# Fitting a nanobody to an EthD domain-containing protein

The nanobody in this tutorial covers a mostly helical surface of its target, a bacterial EthD domain-containing protein. The helices carry both charged and nonpolar side chains, and a short loop and several hydrophobic strand residues complete the site.

Target sequence: MIKLTFCLRRLPHLTREEFQTYWRETHAPLVAKHAEVLGILRYVQNHTAYDEMNAGMQASRGGPPSYDGVAELWFESEEAMAANTSEAAAKAGRELLEDEKKFIDLANSPLWFGDEFEVVK

Starting nanobody: ELQLVESGGGLVQAGGSLTVSCAASGFTLSFYIMGWSRQAPGKERELVAAIIDDDDTNYADTVKGRFTISRDNAKNTLYLQMNSLKPEDTAMYYCAKLVWPLDAPFGYWGQGTQVTVSG

Predicted complex (target, then binder):
Amino acid sequence: MIKLTFCLRRLPHLTREEFQTYWRETHAPLVAKHAEVLGILRYVQNHTAYDEMNAGMQASRGGPPSYDGVAELWFESEEAMAANTSEAAAKAGRELLEDEKKFIDLANSPLWFGDEFEVVK
Amino acid sequence: ELQLVESGGGLVQAGGSLTVSCAASGFTLSFYIMGWSRQAPGKERELVAAIIDDDDTNYADTVKGRFTISRDNAKNTLYLQMNSLKPEDTAMYYCAKLVWPLDAPFGYWGQGTQVTVSG
């Protein structure tokens, strides 16, 4: 399996709560609706929380502010994704991208594919 | 049979303009996110423009403000208008059908059309 990691920053006019509520209650059902046609094997939303702990870790490392959440999506393989060219898959993918624009600051929200290397089980 | 056929490449002087086109057959290009990639000799392919909808386009920083992607859905044809061309724009240009979530040069593309910018 291959994994998509999507680090999310909210649109500037949204509070974190507004962003996370839309993500959980509006966007997540839309992803679930299209999961089979898009070949999504697993979808996990990591909603940023524990702000006191996060602030401590940021301060001790001199690091940037956290993202508002992280989406994680698993697919069977690069080959399977590249072959998923149906009209239904294309329309579903466009619908998800259009919905992302309603709450995600896409220009500041990096995403990438990676391979998991399990060190501790 | 799914096909993408690029055309309109050629030799152009620096500062000039050129339009390349891509005729699609076997599928309706407006159902897909479409893009233009380029590859210079010895370099990786680079997605330079993408069109999600007629008013929803994205460009690589290296071409932003100079290149315009568009489509004619009645002709099932994708276009790239290239203005203020530089020698660095010299490459083989490929039309691409982008596949969600990749939105990258891993999509289906044609044989390409050569653009050569002199001077």
């Amino acid at each position: 399996m291959i994994k998509l990691t999507f680090c999310l920053r909210r649109l500037p006019h949204l509070t974190r709560e507004e962003f996370q509520t839309y993500w959980r209650e509006t966007h997540a059902p839309l992803v679930a609706k299209h999961a089979e046609v898009l070949g999504i094997l697993r979808y996990v939303q990591n909603h940023t929380a524990y702000d006191e702990m996060n602030a401590g870790m940021q301060a001790s490392r001199g690091g940037p502010p956290s993202y508002d959440g992280v989406a994680e999506l698993w697919f069977e393989s690069e080959e399977a994704m590249a072959a998923n060219t149906s009209e239904a898959a294309a329309k579903a993918g466009r619908e998800l991208l259009e919905d992302e624009k309603k709450f995600i600051d896409l220009a500041n929200s990096p995403l990438w594919f990676g391979d998991e290397f399990e060190v501790v089980k | 049979e799914l096909q993408l056929v690029e055309s309109g490449g050629g030799l152009v002087q620096a500062g000039g303009s050129l339009t390349v086109s891509c005729a699609a057959s076997g599928f309706t290009l407006s159902f897909y996110i479409m893009g233009w990639s380029r590859q210079a000799p010895g370099k990786e392919r680079e997605l330079v423009a993408a069109i999600i909808d007629d008013d929803d386009t994205n460009y690589a920083d290296t071409v932003k403000g100079r290149f315009t992607i568009s489509r004619d859905n009645a002709k099932n044809t994708l276009y790239l208008q290239m203005n203020s061309l530089k020698p660095e724009d010299t490459a083989m240009y490929y039309c691409a059908k982008l596949v969600w979530p990749l939105d990258a040069p891993f999509g289906y593309w044609g044989q390409g059309t050569q653009v050569t910018v002199s001077g």

Every structure and outcome here is computed rather than measured, with each effect judged by comparing predicted interfaces. Residues are numbered sequentially along each chain, without an antibody numbering scheme. Each design makes a substitution in the baseline, meaning the best binder so far.

## Design 1: Lys97Leu

Q: With Lys97Leu, does the binder become less sticky toward the target?

A: No, it is predicted to become stickier, and Lys97Leu joins the baseline. This CDR3 lysine only grazes target Thr85, and the leucine makes no lasting contact with the target. The contacts therefore leave the gain unexplained.

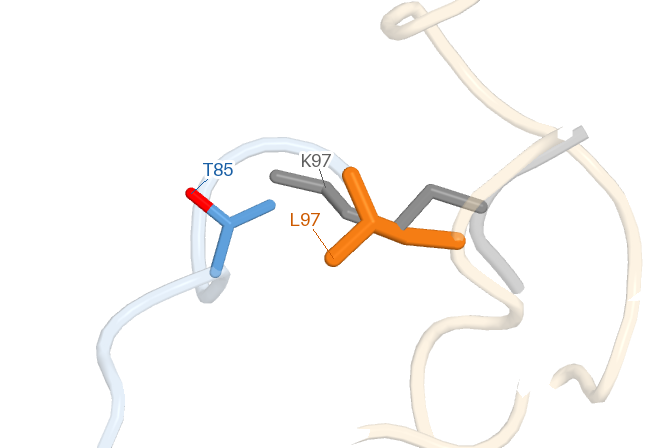
Lys97Leu near target Thr85, with the old side chain in gray, the new one in orange and the target in blue. Here and below, any dashes link polar atoms that lie close in one sampled model; the description keeps to bonds found in a majority of the models.

## Design 2: Asp53Asn

Q: So if we introduce Asp53Asn, does binding go down?

A: No, predicted binding holds steady, and the baseline stays. Asp53 in CDR2 lies near target Glu98, which is also negative. Asparagine removes the charge and only brushes that glutamate, so any repulsion here seems to cost little.

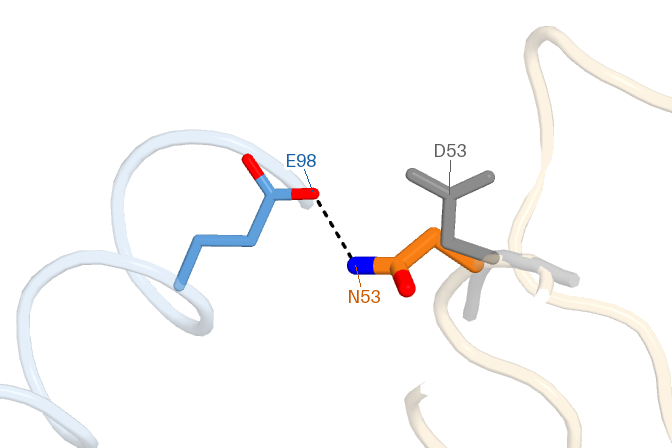
Asp53Asn beside target Glu98.

## Design 3: Trp100Leu

Q: In terms of binding, is Trp100Leu an improvement or a regression from the baseline?

A: A predicted regression, so tryptophan stays. This CDR3 residue rests against target Leu38, Ile40, Phe75, Gly93 and Leu96, of which leucine keeps only Gly93. Binder Asp56 also comes near the like charge of target Glu98. Leucine is hydrophobic but probably too small to fill this pocket.

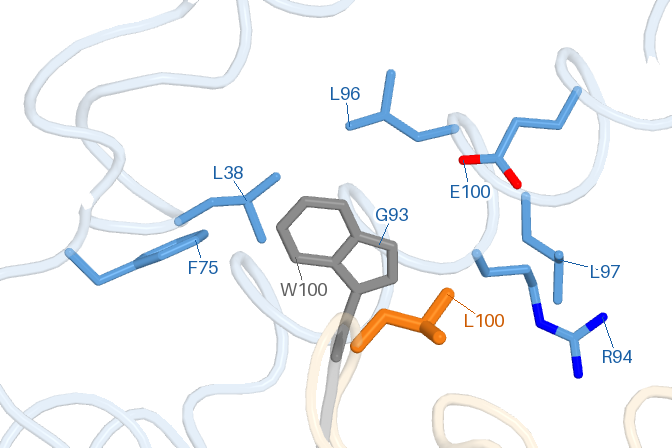
Trp100Leu among target residues including Leu38, Phe75, Gly93 and Leu96.

## Design 4: Phe106Val

Q: Is Phe106Val likely to make the binder stickier?

A: No, binding is predicted to be about the same, and the baseline keeps phenylalanine. Either side chain at this CDR3 position leans on target Ala82. In this baseline, the smaller valine apparently does that job as well as the ring.

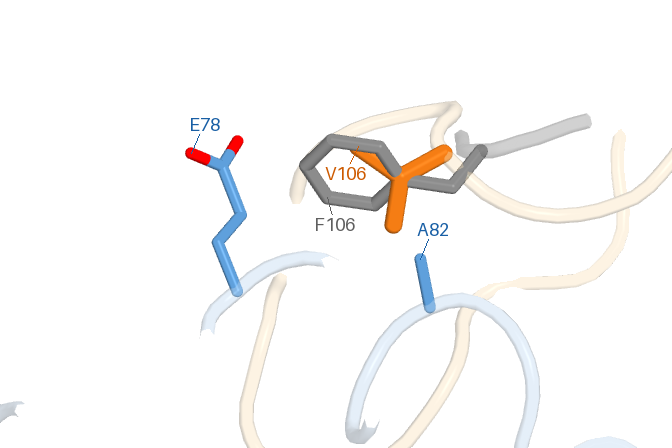
Phe106Val with target Glu78 and Ala82.

## Design 5: Tyr32Phe

Q: Were the binder to carry Tyr32Phe, how would it fare relative to the baseline?

A: Worse, by prediction, so tyrosine remains. Tyr32 in CDR1 hydrogen-bonds to the backbone of target Thr85 and Glu87 and rests on Ala90. Phenylalanine lies against the same residues but lacks the hydroxyl and loses the bonds, which suggests that packing alone cannot replace them.

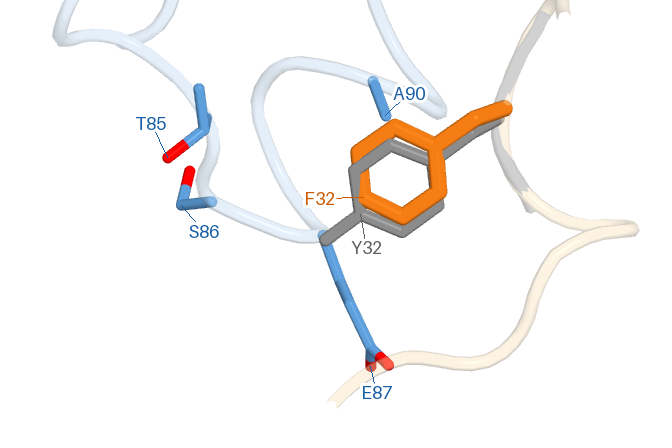
Tyr32Phe with target Thr85, Ser86, Glu87 and Ala90.

## Design 6: Phe31Leu

Q: Judge the Phe31Leu variant: does binding drop?

A: No, it holds steady in the model, leaving the baseline as it is. Phe31 in CDR1 lies along target Glu87 and Lys91. Leucine keeps only Glu87, which binder Tyr32 now also presses against. The contact with target Lys91 appears dispensable.

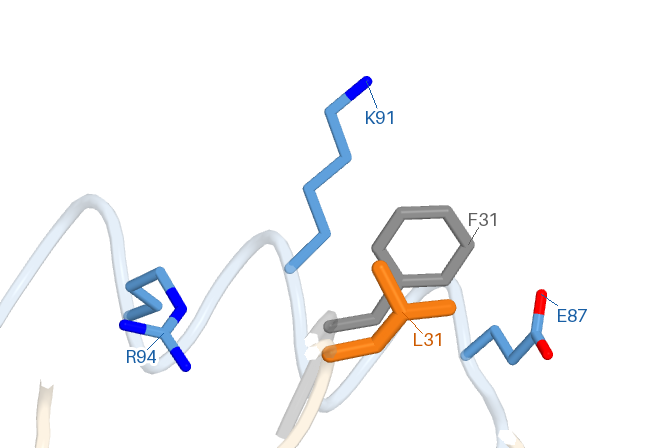
Phe31Leu near target Glu87, Lys91 and Arg94.

## Design 7: Phe31Tyr

Q: With Phe31Tyr, does the binder become less sticky?

A: No, it is predicted to be about equally sticky, and the substitution is not kept. Tyrosine meets target Glu87 and Lys91 just as phenylalanine does. Its added hydroxyl finds no hydrogen-bond partner on the target, which may be why nothing is gained.

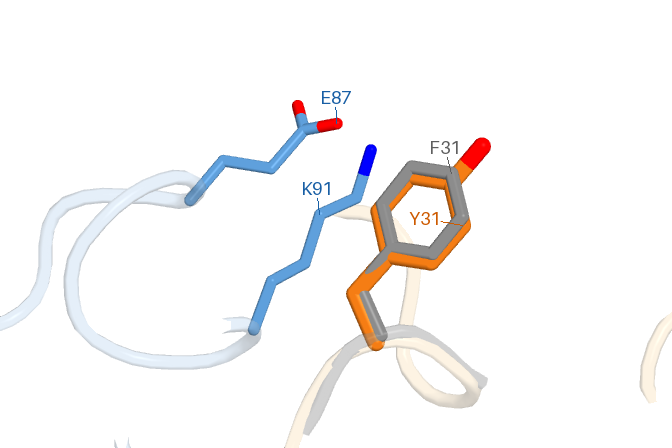
Phe31Tyr beside target Glu87 and Lys91.

## Design 8: Trp100Asn

Q: If we introduce Trp100Asn, does binding go down?

A: Yes, predicted binding drops, and tryptophan stays. The small, polar asparagine retains target Gly93 but loses the hydrophobic residues around it. The binder also shifts: its Phe31 leaves target Lys91, and its Leu102 leaves target Met81 and replaces binder Pro101 against target Leu4. The large ring probably helps seat the whole loop.

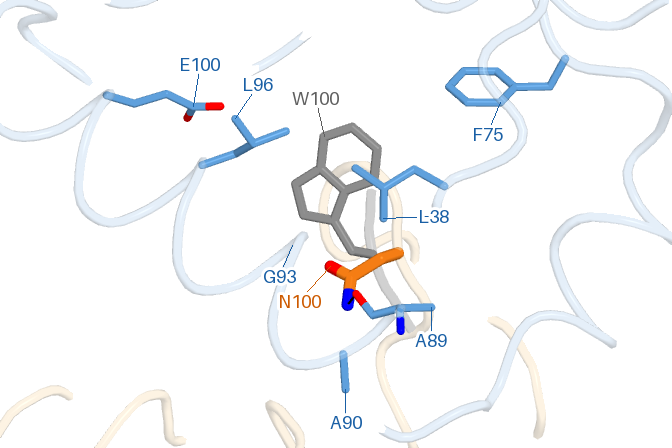
Trp100Asn among target residues including Leu38, Phe75, Gly93 and Leu96.

## Design 9: Phe31Met

Q: For binding, is Phe31Met an improvement or a regression?

A: Neither; it is computed to be on par, so the baseline stands. Methionine gives up the ring's contacts with target Glu87 and Lys91, while a backbone hydrogen bond links it to target Arg94. Binder Tyr32 and Leu102 gain packing against target Glu87 and Ala82, respectively. Position 31 seems tolerant of different shapes.

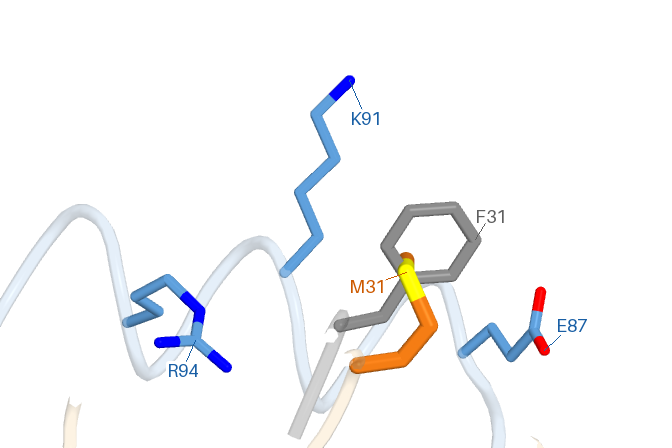
Phe31Met with target Glu87, Lys91 and Arg94.

## Design 10: Tyr32Asn

Q: Is Tyr32Asn likely to make the binder stickier?

A: No, it is predicted to be far less sticky and is set aside. Tyrosine covers target Ala90 and reaches the backbone of Thr85 and Glu87. With asparagine, the binder cannot be placed reliably, so its contacts are unknown. Plausibly, the short amide supplies neither the ring's surface nor its reach.

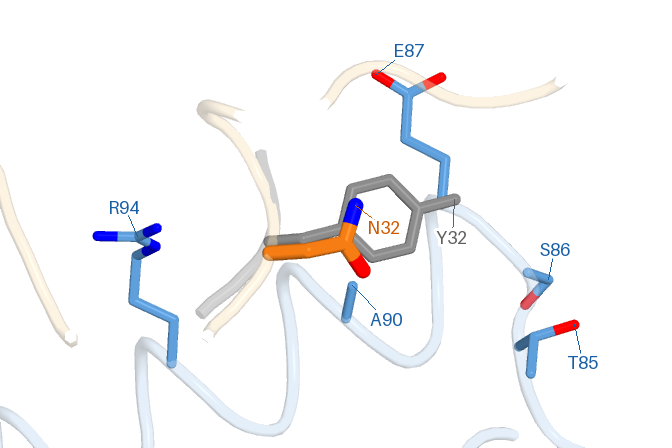
Tyr32Asn with target Thr85, Ser86, Glu87, Ala90 and Arg94.

## Design 11: Leu102Arg

Q: Were the binder to carry Leu102Arg, how would it fare?

A: On par with the baseline, by prediction, so leucine stays. This CDR3 position trades nonpolar contact with target Met81 and Phe113 for a salt bridge to Glu78. Binder Ile33 also gains target Leu97, and binder Trp100 gains target Leu73 and a hydrogen bond to target Glu100. Gains and losses seem to cancel.

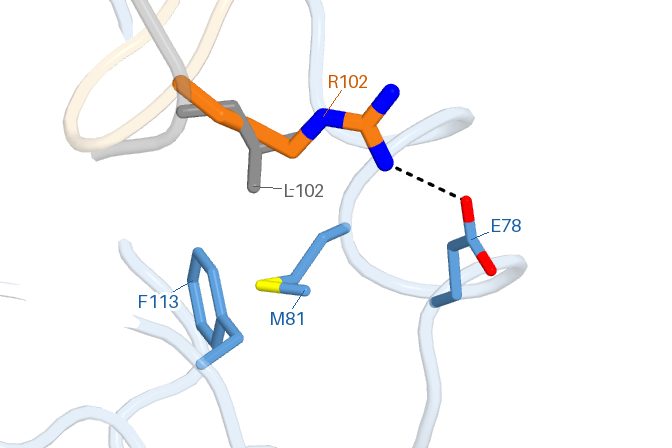
Leu102Arg near target Glu78, Met81 and Phe113.

## Design 12: Pro101Lys

Q: Judge the Pro101Lys variant: does binding drop?

A: Yes, modelled binding drops, and proline remains. Pro101 in CDR3 nestles against target Leu4, Phe75 and Phe113. Lysine keeps Leu4, adds Phe6 and forms a salt bridge with target Glu100, but loses Phe75 and Phe113. That bridge probably fails to repay the lost packing and the cost of placing a charge among nonpolar groups.

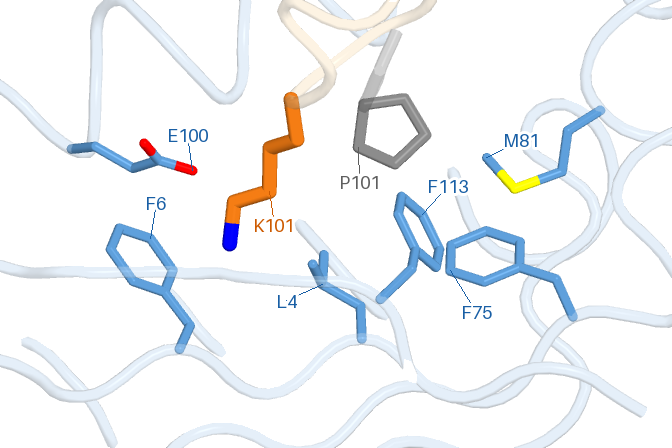
Pro101Lys among target residues including Leu4, Phe6, Phe75, Glu100 and Phe113.

## Design 13: Leu102Trp

Q: With Leu102Trp, does the binder become less sticky?

A: No, it is expected to be about as sticky, and the baseline is unchanged. Tryptophan keeps leucine's contacts with target Met81 and Phe113 and extends to Glu78. There appears to be room for bulk here, but little reward for it.

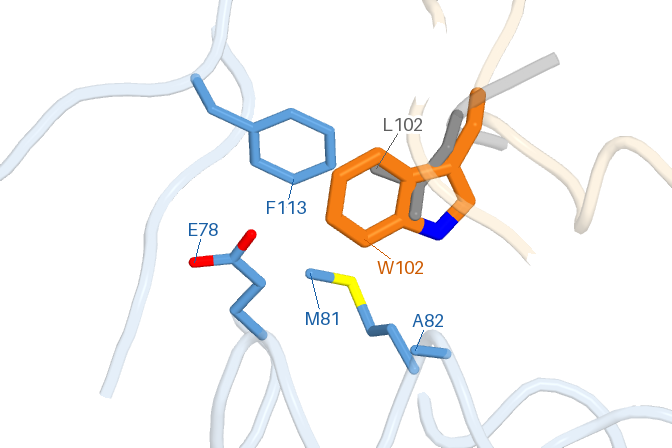
Leu102Trp with target Glu78, Met81, Ala82 and Phe113.

## Design 14: Asp103Ser

Q: So if we introduce Asp103Ser, does binding go down?

A: No, predicted binding goes up, and the baseline becomes Lys97Leu/Asp103Ser. Neither residue at this CDR3 position touches the target consistently, so the effect is probably indirect. Binder Tyr32 gains a backbone hydrogen bond with target Arg94, binder Phe106 reaches target Met81, and binder Leu102 moves from Met81 to target Leu97. Meanwhile, binder Trp100 and Pro101 lose target Ile40 and Phe75, respectively. No single contact clearly explains the gain.

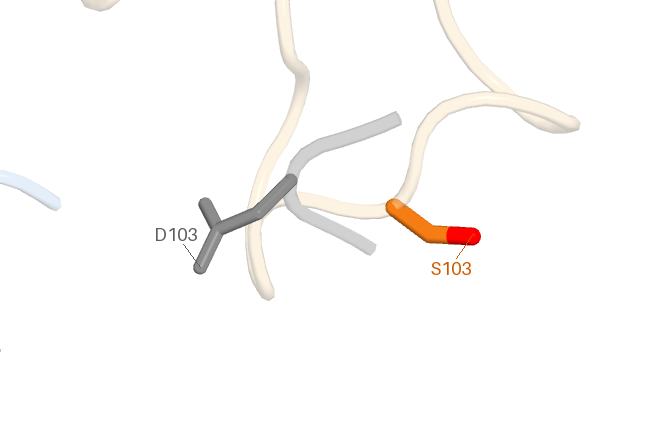
Asp103Ser, with no target residue near enough to be drawn.

## Design 15: Asp56Lys

Q: In terms of binding, is Asp56Lys an improvement or a regression?

A: A large predicted regression, so aspartate stays. Asp56 in CDR2 sits near target Glu98 but forms a salt bridge with target Lys101. Lysine replaces that bridge with a meeting of positive charges, the likely cause of the loss. A new salt bridge from binder Asp53 to target Arg94 does not make up for it.

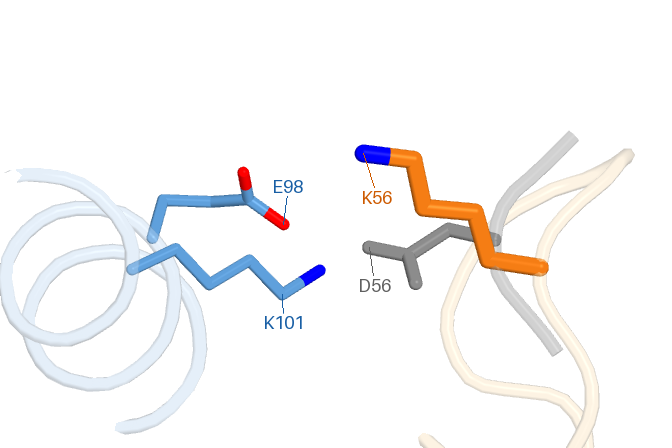
Asp56Lys beside target Glu98 and Lys101.

## Design 16: Tyr32Ser

Q: Is Tyr32Ser likely to make the binder stickier?

A: No, it is predicted to be far less sticky, and tyrosine is retained. In this baseline, Tyr32 has hydrogen bonds with target Thr85, Glu87 and Arg94 and lies against Ser86 and Ala90. Serine merely skims Ala90 and Arg94. A hydroxyl seems of little use without the ring that holds it out toward the target.

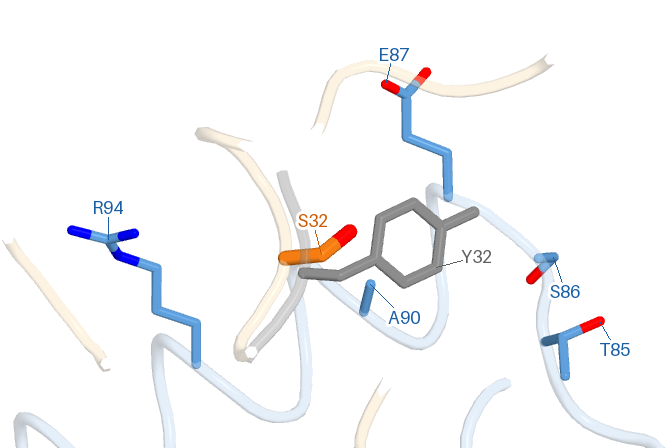
Tyr32Ser with target Thr85, Ser86, Glu87, Ala90 and Arg94.

## Design 17: Leu97Arg

Q: Were the binder to carry Leu97Arg, how would it fare relative to the baseline?

A: Better, by prediction, and arginine is carried forward. Binder Leu97 only grazes target Thr85, whereas arginine hydrogen-bonds to its backbone and lies along Glu87 and Ala90. CDR1 adjusts too: Tyr32 gains a hydrogen bond to target Glu87 and takes over Phe31's packing against Glu87 and Lys91, while binder Ser30 loses its backbone bond with target Arg94. Since lysine fares worse than leucine here, the benefit probably comes from arginine's reach and flat, hydrogen-bonding tip more than from positive charge.

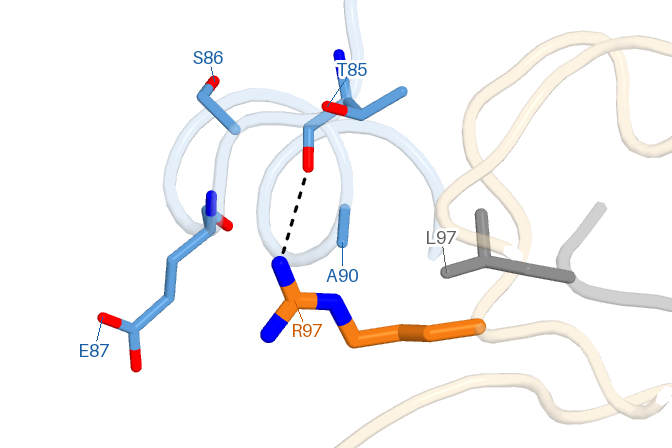
Leu97Arg with target Thr85, Ser86, Glu87 and Ala90.

## Design 18: Phe106Val

Q: Judge Phe106Val on the present baseline: does binding drop?

A: Yes, predicted binding drops sharply, so phenylalanine stays. The ring now spans target Glu78, Met81, Ala82 and Phe113, and valine keeps only Glu78 and Ala82. The binder shifts, its Tyr32 trading a hydrogen bond to target Glu87 for one to the Thr85 backbone, and its Ile52 losing a backbone bond with target Arg94. The same substitution is neutral in design 4, probably because the ring has less to do in that baseline.

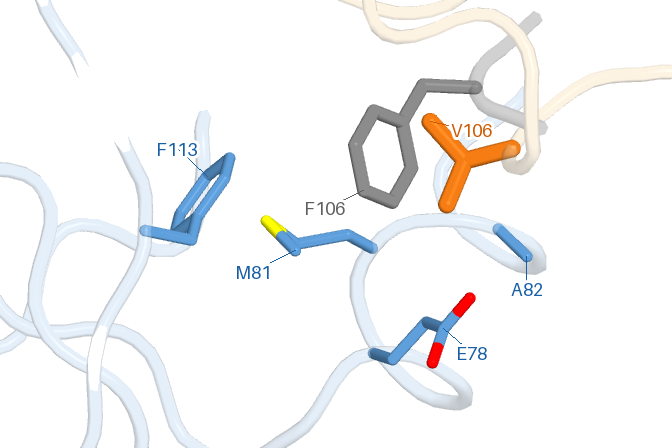
Phe106Val with target Glu78, Met81, Ala82 and Phe113.

## The best design and what the target wants

The best of the series is Lys97Arg/Asp103Ser, from design 17. It is predicted to bind far better than the starting nanobody, and its interface is modelled with confidence.

Final sequence: ELQLVESGGGLVQAGGSLTVSCAASGFTLSFYIMGWSRQAPGKERELVAAIIDDDDTNYADTVKGRFTISRDNAKNTLYLQMNSLKPEDTAMYYCARLVWPLSAPFGYWGQGTQVTVSG

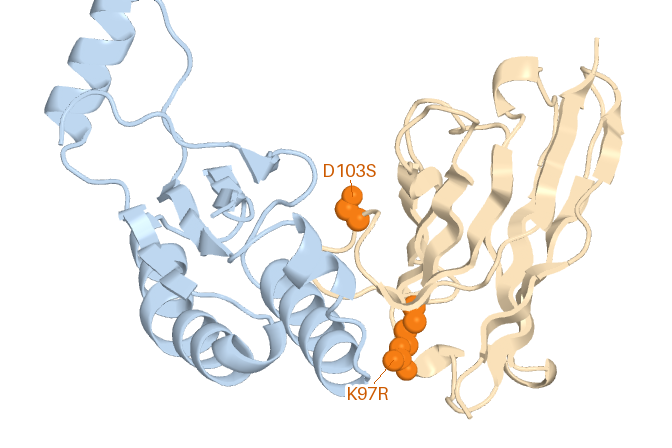
The whole final complex, with the target in pale blue, the binder in pale orange and the Lys97Arg/Asp103Ser side chains as orange spheres.

The predictions favor a hydrophobic core supplied by CDR3. Binder Trp100 fills the pocket around target Leu38, Phe75 and Leu96, while binder Pro101 and Phe106 cover target Met81 and Phe113. They disfavor smaller side chains at 100, lysine at 101 and, once Arg97 and Ser103 are present, valine at 106.

Around that core, they favor polar groups that reach a partner: binder Tyr32, with both ring and hydroxyl, against target Glu87 and Ala90; binder Arg97 at the backbone of target Thr85; and binder Asp56 opposite target Lys101. Serine is preferred to aspartate at binder position 103, although neither makes steady contact. Binder positions 31, 53 and 102 accept the substitutions tried without benefit. Alongside shrinking Phe106 in the final design, the changes predicted to cost most are shortening Tyr32 and reversing the charge of Asp56.